# Swapping residues in an antibody Fv against an enamine/imine deaminase

An arginine sat at the heart of the site, in a loop near the N-terminus of the target, an enamine/imine deaminase from Rhodobacterales.

Target sequence: MKKIETREAALPLGHYSQAIVSGDLVFVSGVLPIEPGAELDSSRSFKEQAECVLRNAAAILKEAGANLSNVVKATVYVTNIENWKDFDQAYAAAFGEHKPARAVAPVPNLHHGFDVEMELIASVSGN

Starting Fv: VH: QVQLVETGGGLVQPGGSLRLSCEASEISFSDYYTTWVRQAPGKGLEWVSLIYKSGRTFLSDSLKGRFTVSRDNSKNTMNLEMNSLRAGDTAVYYCARMLDRQQPDTAVWGQGTTVTVSS VL: AIQLTQSPSSLSASVGDRVTITCQATHDVYPYLNWYQQKPGKAPKLLIYDASNLATGVPSRFSGSGFGTTFTFTISSLQPEDIATYFCHQDRTTSWIFGPGTKVEIK

Modelled complex:
Amino acid sequence: MKKIETREAALPLGHYSQAIVSGDLVFVSGVLPIEPGAELDSSRSFKEQAECVLRNAAAILKEAGANLSNVVKATVYVTNIENWKDFDQAYAAAFGEHKPARAVAPVPNLHHGFDVEMELIASVSGN
Amino acid sequence: QVQLVETGGGLVQPGGSLRLSCEASEISFSDYYTTWVRQAPGKGLEWVSLIYKSGRTFLSDSLKGRFTVSRDNSKNTMNLEMNSLRAGDTAVYYCARMLDRQQPDTAVWGQGTTVTVSS
Amino acid sequence: AIQLTQSPSSLSASVGDRVTITCQATHDVYPYLNWYQQKPGKAPKLLIYDASNLATGVPSRFSGSGFGTTFTFTISSLQPEDIATYFCHQDRTTSWIFGPGTKVEIK
């Protein structure tokens, strides 16, 4: 079992790892739209937040020896379901032809007042 | 044994320029987070710059516009270009390999090179 | 930008004494606060990383604790070789900052 940490993505702000590698699977913790190495800023637009989440996720996967095309499952939490379409557009741009299994679920709040969070499972065995 | 060696220090007049280099033994700089830190005589430590494994660079706000940091992977060197030098830039300049939490306790510091800005 | 303060700025203690140094940050640095030792004429040496983790080869009399904005560094039994200046350092953000240092001397 290998713990993943990279400064190319937002560092953990609590008792968790950015990701854990177990066998051929990579388990990515919930990614918030925190700009790596910067102060927290939840005032950015939903589109900017979604893009930030996707960039952080890609950086964590890269440190684990993977990339977005290895993602098998994405679970997305939003504080306003009306943002679903904007999320889907950013998500599609990042994943391109690859279509992971996905859920997008509304939640009352996310930590630090952010509007979106995503967790991922990826597999390196299918490369 | 990993060693970092700084070179290029010396005496320079105000307004002058210097280029510091850091070479590493037994490691590739592209595998680590690396930094320059300076210390004026009798003063504390002041961060100057940071280079990520990816080659992304960050510089102290007070030094932007005068200093530039770079890494040359083919020569395995980290460099600090210092321009428009002032008396306040007089210090020992250290290069360092910073902690990589993937490989704990990897921090290593060089011996430092002295820059003196004096007329 | 995050600022760090340390208290005390200097101290003098006897061999065997417990020494405690406090570091305060103006912003939450979570656990990303490190402690360095610098002996006169030498490069700094990392002692503690991420608030409480002892670096390899560092004696167990050194320890650290804290989370958020307040951190402590402790030498449980001061030894003659511990004469040095001790700096806290935050690396949560890309604008890395060192504290002003605490000079530790033997009476």

All structures and binding outcomes here were computed predictions, not assay measurements. Numbering runs sequentially along each chain, without an antibody scheme.

That arginine, target Arg7, formed a salt bridge with light Asp91 and lay against heavy Tyr33, heavy Tyr52 and light Trp96. The heavy chain also met target Glu5, Glu8 and Glu63, while the light chain covered the target loops around Pro12 and Gly37. Each round began from the baseline, the best design so far.

## Round 1: light Tyr32Pro and Thr93Asn

Under light Tyr32Pro and Thr93Asn, the predicted interface became far weaker. Light Tyr32 had covered target Leu11 and Pro12 and hydrogen-bonded to the Pro12 backbone, while light Thr93 had touched target Gly37. The variant could not be placed reliably. Losing the tyrosine ring and hydroxyl was a plausible cause, though neither swap was tested alone.

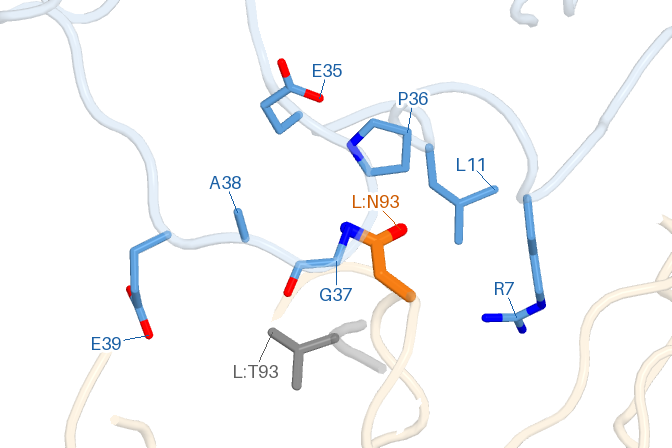
Light Thr93Asn, old side chain gray and new orange, with target residues including Gly37, Ala38 and Glu39 in blue. Each close-up shows one of several predicted models, with close polar atoms joined by dashes; only those that persist from model to model count as bonds in the text.

## Round 2: heavy Ser54Lys; light Asp91Glu, Arg92Lys and Trp96Phe

Carrying heavy Ser54Lys with light Asp91Glu, Arg92Lys and Trp96Phe, the binder formed a far weaker modelled interaction than the baseline. Light Asp91 and Trp96 had held target Arg7, light Arg92 had paired with target Glu39, and heavy Ser54 had hydrogen-bonded to target Glu8. Although the light swaps were chemically conservative, no dependable structure emerged to show which change mattered.

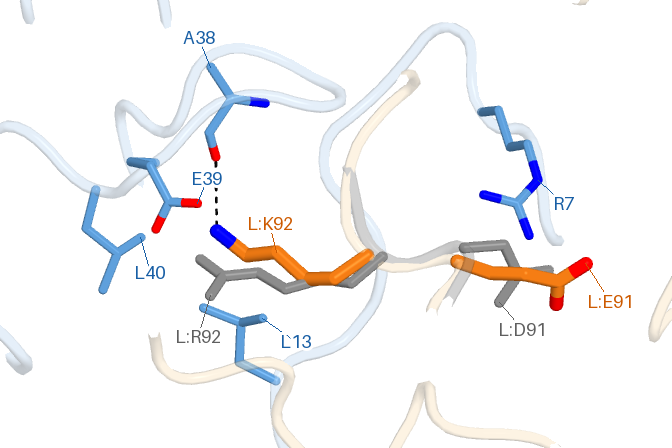
Light Arg92Lys and Asp91Glu with target Arg7, Leu13 and Glu39.

## Round 3: heavy Arg56Leu; light Tyr30Arg

The variant with heavy Arg56Leu and light Tyr30Arg behaved as a severely compromised binder in prediction, and its placement was uncertain. Heavy Arg56 had only grazed target Glu8, whereas light Tyr30 had rested on target Leu13. A charged side chain may have suited that nonpolar neighbour poorly, but the swaps were not separated.

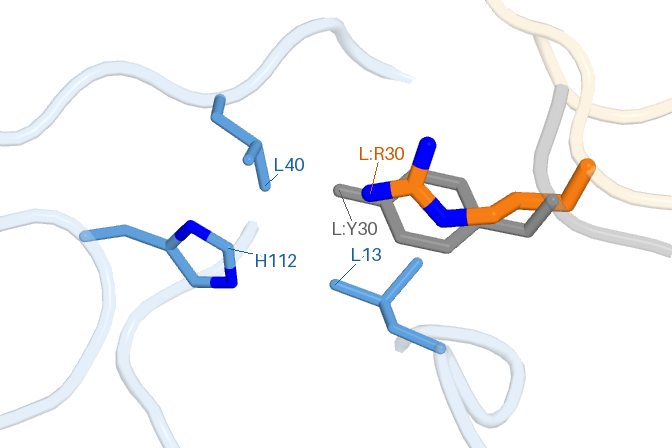
Light Tyr30Arg with target Leu13, Leu40 and His112.

## Round 4: heavy Tyr52Leu, Ser54Lys and Arg101Ser; light Asp91Ala

With heavy Tyr52Leu, Ser54Lys and Arg101Ser plus light Asp91Ala, the binder was predicted to grip far worse. The original residues had together engaged target Glu5, Arg7 and Glu8. Alanine could not preserve light Asp91's salt bridge to target Arg7, but without a trustworthy complex that remained one suspect among several.

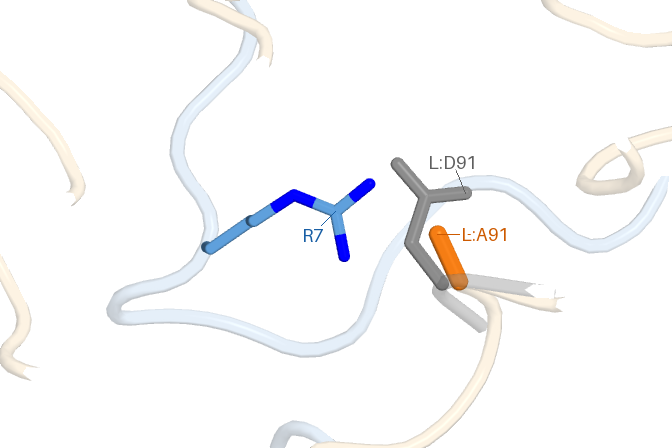
Light Asp91Ala with target Arg7.

## Round 5: heavy Tyr33Glu

Under heavy Tyr33Glu, the computed interface became weaker. Glutamate still lay against target Arg7 and gained a salt bridge to it, but lost tyrosine's hydrogen bond to that residue's backbone. In this setting, the charge pair apparently did not repay the loss of ring and hydroxyl.

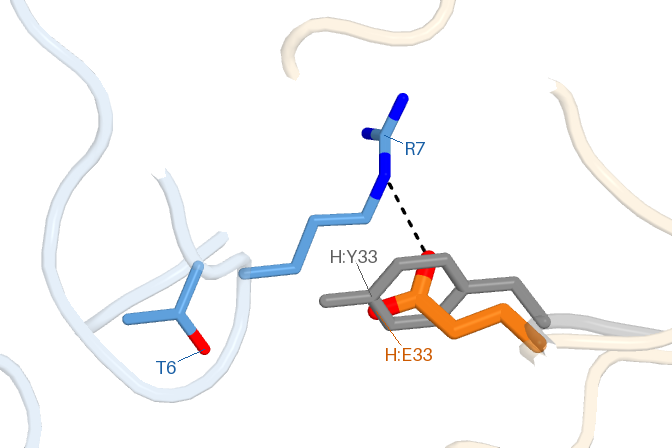
Heavy Tyr33Glu with target Thr6 and Arg7.

## Round 6: heavy Tyr52Leu

Carrying heavy Tyr52Leu, the binder formed a predicted interaction that roughly matched the baseline's. Tyrosine had touched target Arg7 and Glu8, and leucine kept only the Glu8 contact. The ring seemed dispensable, but the swap was not adopted in this round.

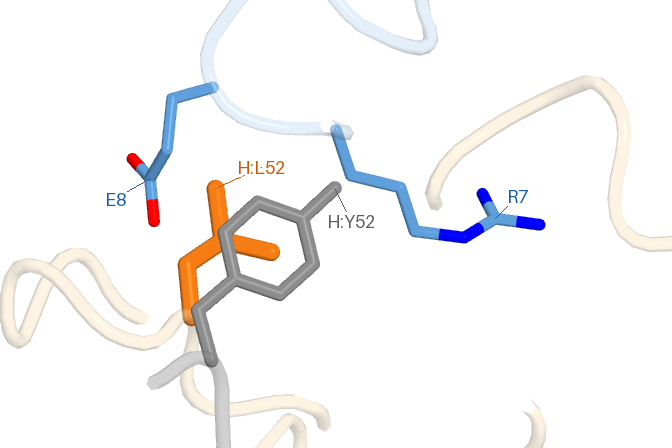
Heavy Tyr52Leu with target Arg7 and Glu8.

## Round 7: heavy Arg56Pro; light Tyr30Leu

The variant with heavy Arg56Pro and light Tyr30Leu was modelled as a compromised binder. Light Leu30 still met target Leu13, heavy Pro56 lost a marginal contact with target Glu8, and heavy Gln102 gained a hydrogen bond to the target Lys3 backbone. These contacts did not explain the decline.

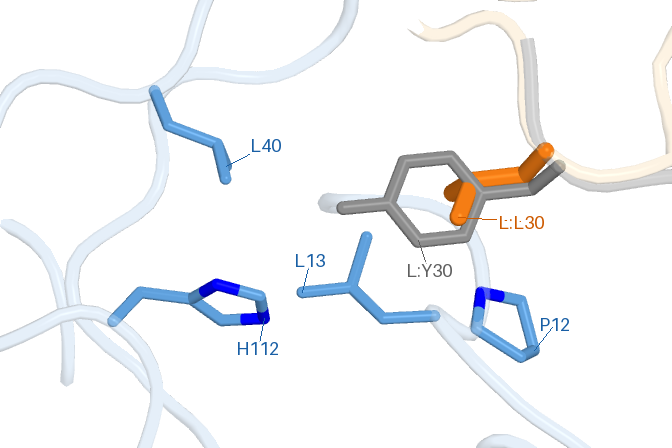
Light Tyr30Leu with target Pro12, Leu13, Leu40 and His112.

## Round 8: heavy Ser54Leu

With heavy Ser54Leu, the binder was expected to grip worse. Serine's hydrogen bond to target Glu8 gave way to simple packing, suggesting that this carboxylate preferred a hydroxyl partner to a hydrocarbon. The starting design remained the baseline.

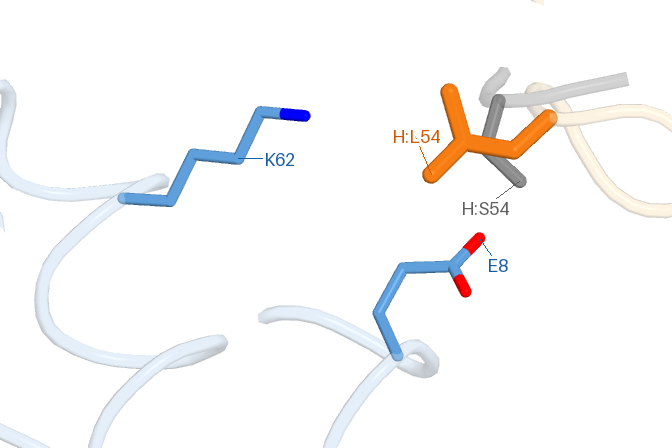
Heavy Ser54Leu with target Glu8 and Lys62.

## Round 9: light Pro31Tyr

Under light Pro31Tyr, the predicted interface became stronger. Proline had made no lasting target contact, whereas tyrosine lay against target Gly14 and hydrogen-bonded to its backbone. Glycine leaves its backbone accessible, which probably suited a long side chain with a polar tip. The swap entered the baseline.

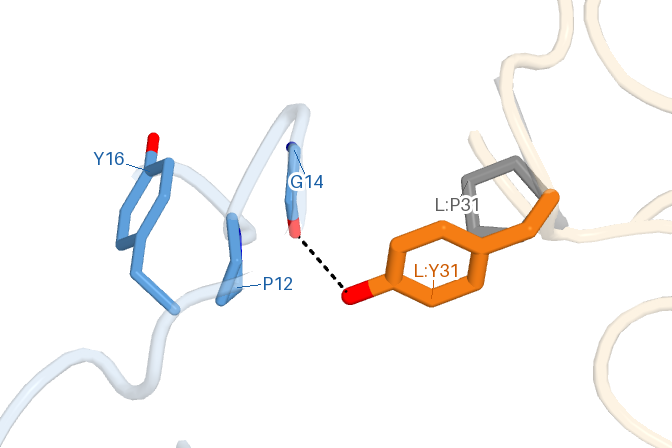
Light Pro31Tyr with target Pro12, Gly14 and Tyr16.

## Round 10: light Tyr32Leu and Asp91Trp

Carrying light Tyr32Leu and Asp91Trp, the binder formed a far weaker computed interaction than the baseline, with no reliable placement. Leucine lacked the hydroxyl that had bonded to the target Pro12 backbone, and tryptophan offered bulk where a negative charge had met target Arg7. Either loss could have been responsible.

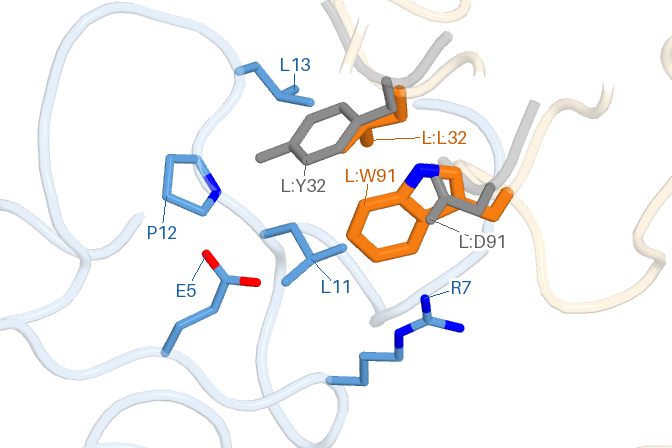
Light Asp91Trp and Tyr32Leu with target Arg7, Leu11 and Pro12.

## Round 11: heavy Ser54Thr

Variant heavy Ser54Thr behaved in prediction as roughly equivalent to the baseline. Threonine kept the hydrogen bond to target Glu8 and added packing there, while heavy Gln102 lost contact with target Ile4. Set beside the leucine result, this pointed to the hydroxyl as the useful feature. Serine stayed.

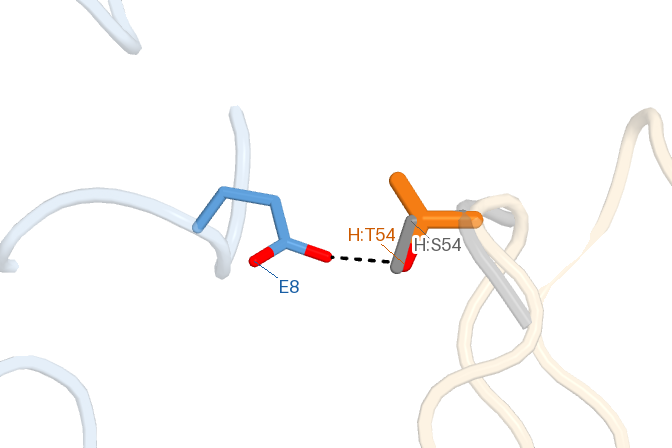
Heavy Ser54Thr with target Glu8.

## Round 12: light Thr93Ile

With light Thr93Ile, the binder was predicted to grip better. Packing at this position moved from target Gly37 to Glu39, while heavy Gln102 lost contact with target Ile4. The larger nonpolar side chain may have fitted the methylene groups of the glutamate. It joined the baseline.

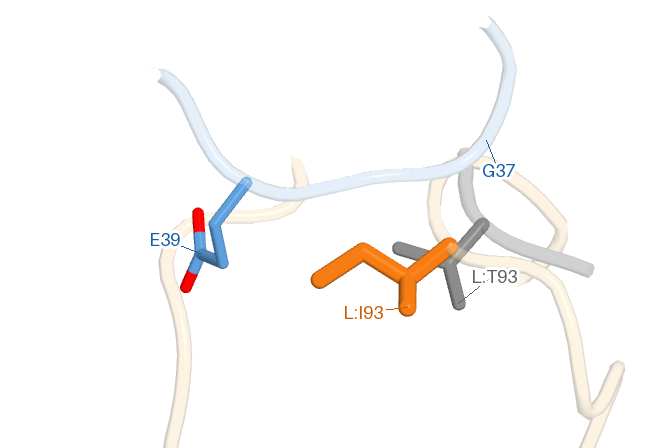
Light Thr93Ile with target Gly37 and Glu39.

## Round 13: heavy Tyr33Asp, Tyr52Leu, Leu99Arg and Gln102Thr

Under heavy Tyr33Asp, Tyr52Leu, Leu99Arg and Gln102Thr, the modelled interface became stronger, and all four were carried forward. Heavy Asp33 replaced tyrosine's contacts at target Arg7 with a salt bridge, and heavy Leu52 still touched target Arg7 and Glu8. Heavy Arg99, like its predecessor, made no stable target contact. Heavy Thr102 gave up hydrogen bonds to target Glu63 and the Glu5 backbone, and met target Lys3.

Elsewhere, heavy Lys53 bonded to the target Glu5 backbone and heavy Ser54 pressed against target Glu8, while light Arg92 and Ile93 lost their contacts with target Glu39. The contrast with heavy Tyr33Glu could have reflected aspartate's shorter reach or the accompanying swaps.

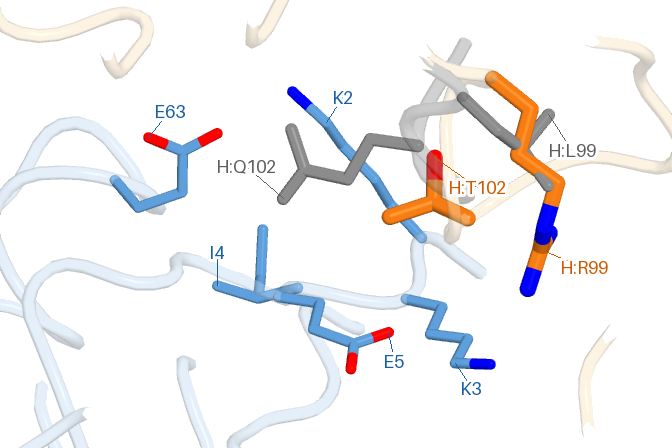
Heavy Gln102Thr and Leu99Arg with target Lys3, Ile4, Glu5 and Glu63.

## Round 14: heavy Met98Leu; light Thr94Tyr

Carrying heavy Met98Leu and light Thr94Tyr, the binder formed a stronger predicted interaction and became the baseline. Light Tyr94 kept the backbone-to-backbone hydrogen bond with target Gly37 and added packing there. Heavy Leu98 brushed target Arg7, where methionine had made no lasting contact.

Among other shifts, heavy Arg101 settled against target Arg7, heavy Asp33 neared the like-charged target Glu8, and heavy Lys53 lost its bond to target Glu5. Fuller coverage of the glycine and arginine may have helped, but neither swap was isolated.

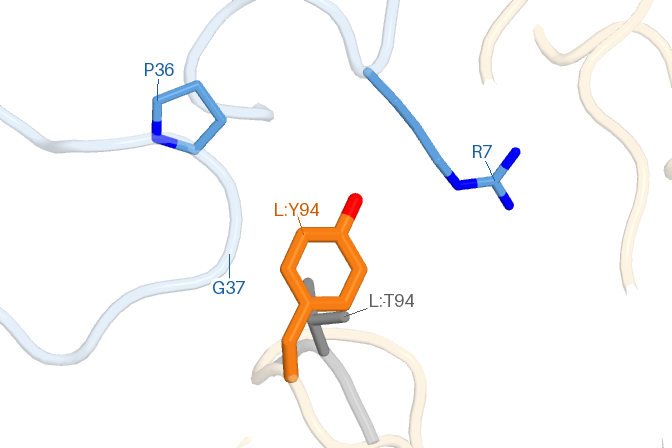
Light Thr94Tyr with target Arg7, Pro36 and Gly37.

## Round 15: heavy Leu98Ile; light Tyr30Trp, Tyr31Gln and Tyr94Lys

The variant with heavy Leu98Ile and light Tyr30Trp, Tyr31Gln and Tyr94Lys behaved as a compromised binder in prediction. Light Trp30 stayed on target Leu13, bonded to its backbone and reached target His112. The other swapped positions kept their contacts, which at light 31 were already faint.

Light His27 and Arg92 gained hydrogen bonds to target Glu39 and Ala38, respectively. However, heavy Ser54's backbone bond to target Glu8 and heavy Arg101's packing against target Arg7 disappeared. This mixed picture did not clearly explain the decline, and the swaps were dropped.

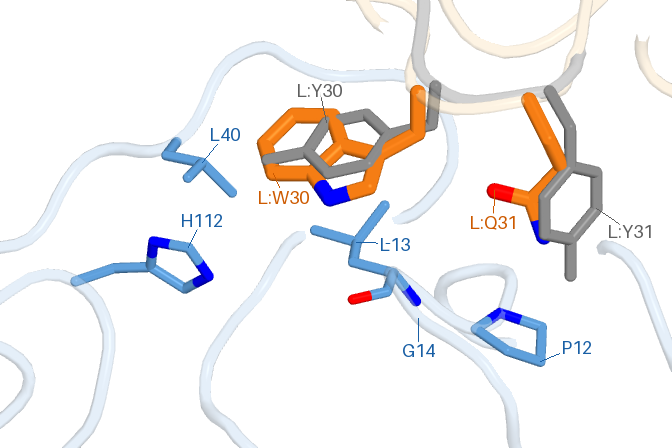
Light Tyr30Trp and Tyr31Gln with target Pro12, Leu13, Gly14 and His112.

## The final design

The round 14 design was the best overall, with far better predicted binding than the start. It carried heavy Tyr33Asp, Tyr52Leu, Met98Leu, Leu99Arg and Gln102Thr, and light Pro31Tyr, Thr93Ile and Thr94Tyr.

Final Fv: VH: QVQLVETGGGLVQPGGSLRLSCEASEISFSDYDTTWVRQAPGKGLEWVSLILKSGRTFLSDSLKGRFTVSRDNSKNTMNLEMNSLRAGDTAVYYCARLRDRTQPDTAVWGQGTTVTVSS VL: AIQLTQSPSSLSASVGDRVTITCQATHDVYYYLNWYQQKPGKAPKLLIYDASNLATGVPSRFSGSGFGTTFTFTISSLQPEDIATYFCHQDRIYSWIFGPGTKVEIK

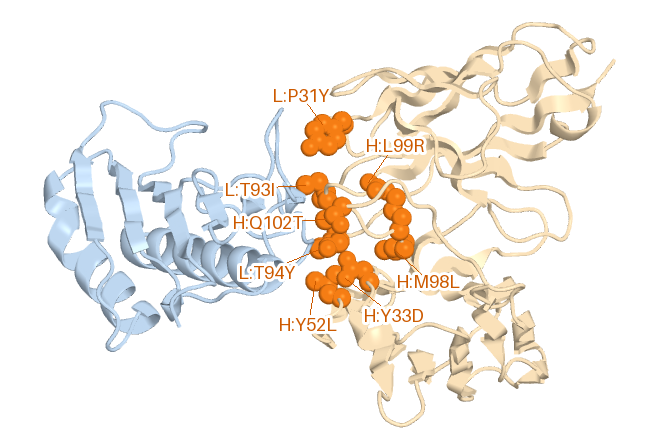
The whole final complex, target pale blue and binder pale orange, with side chains that differ from the start as orange spheres.

## What this target wanted

The predictions favored surrounding target Arg7 with carboxylates (light Asp91, heavy Asp33) and nonpolar surfaces (light Trp96, leucine or tyrosine at heavy 52). An acid at heavy 33 accompanied a gain only as aspartate among other swaps. The target's glutamates were met by a small hydroxyl at heavy 54 for Glu8, and by positive charges at heavy 53 for Glu63 and heavy 101 for Glu5.

Along target Leu11 to Gly14, the predictions favored tyrosines at light 30, 31 and 32, although only light 31 was tested alone and its contacts later faded. Against target Gly37 to Glu39, they favored isoleucine at light 93 and, alongside heavy Leu98, tyrosine at light 94 with its backbone hydrogen bond intact.

They argued against leucine at heavy 54 and a lone glutamate swap at heavy 33. The strongest warning concerned light Tyr32 and Asp91: every variant replacing either was predicted to bind far worse, though each carried more than one swap.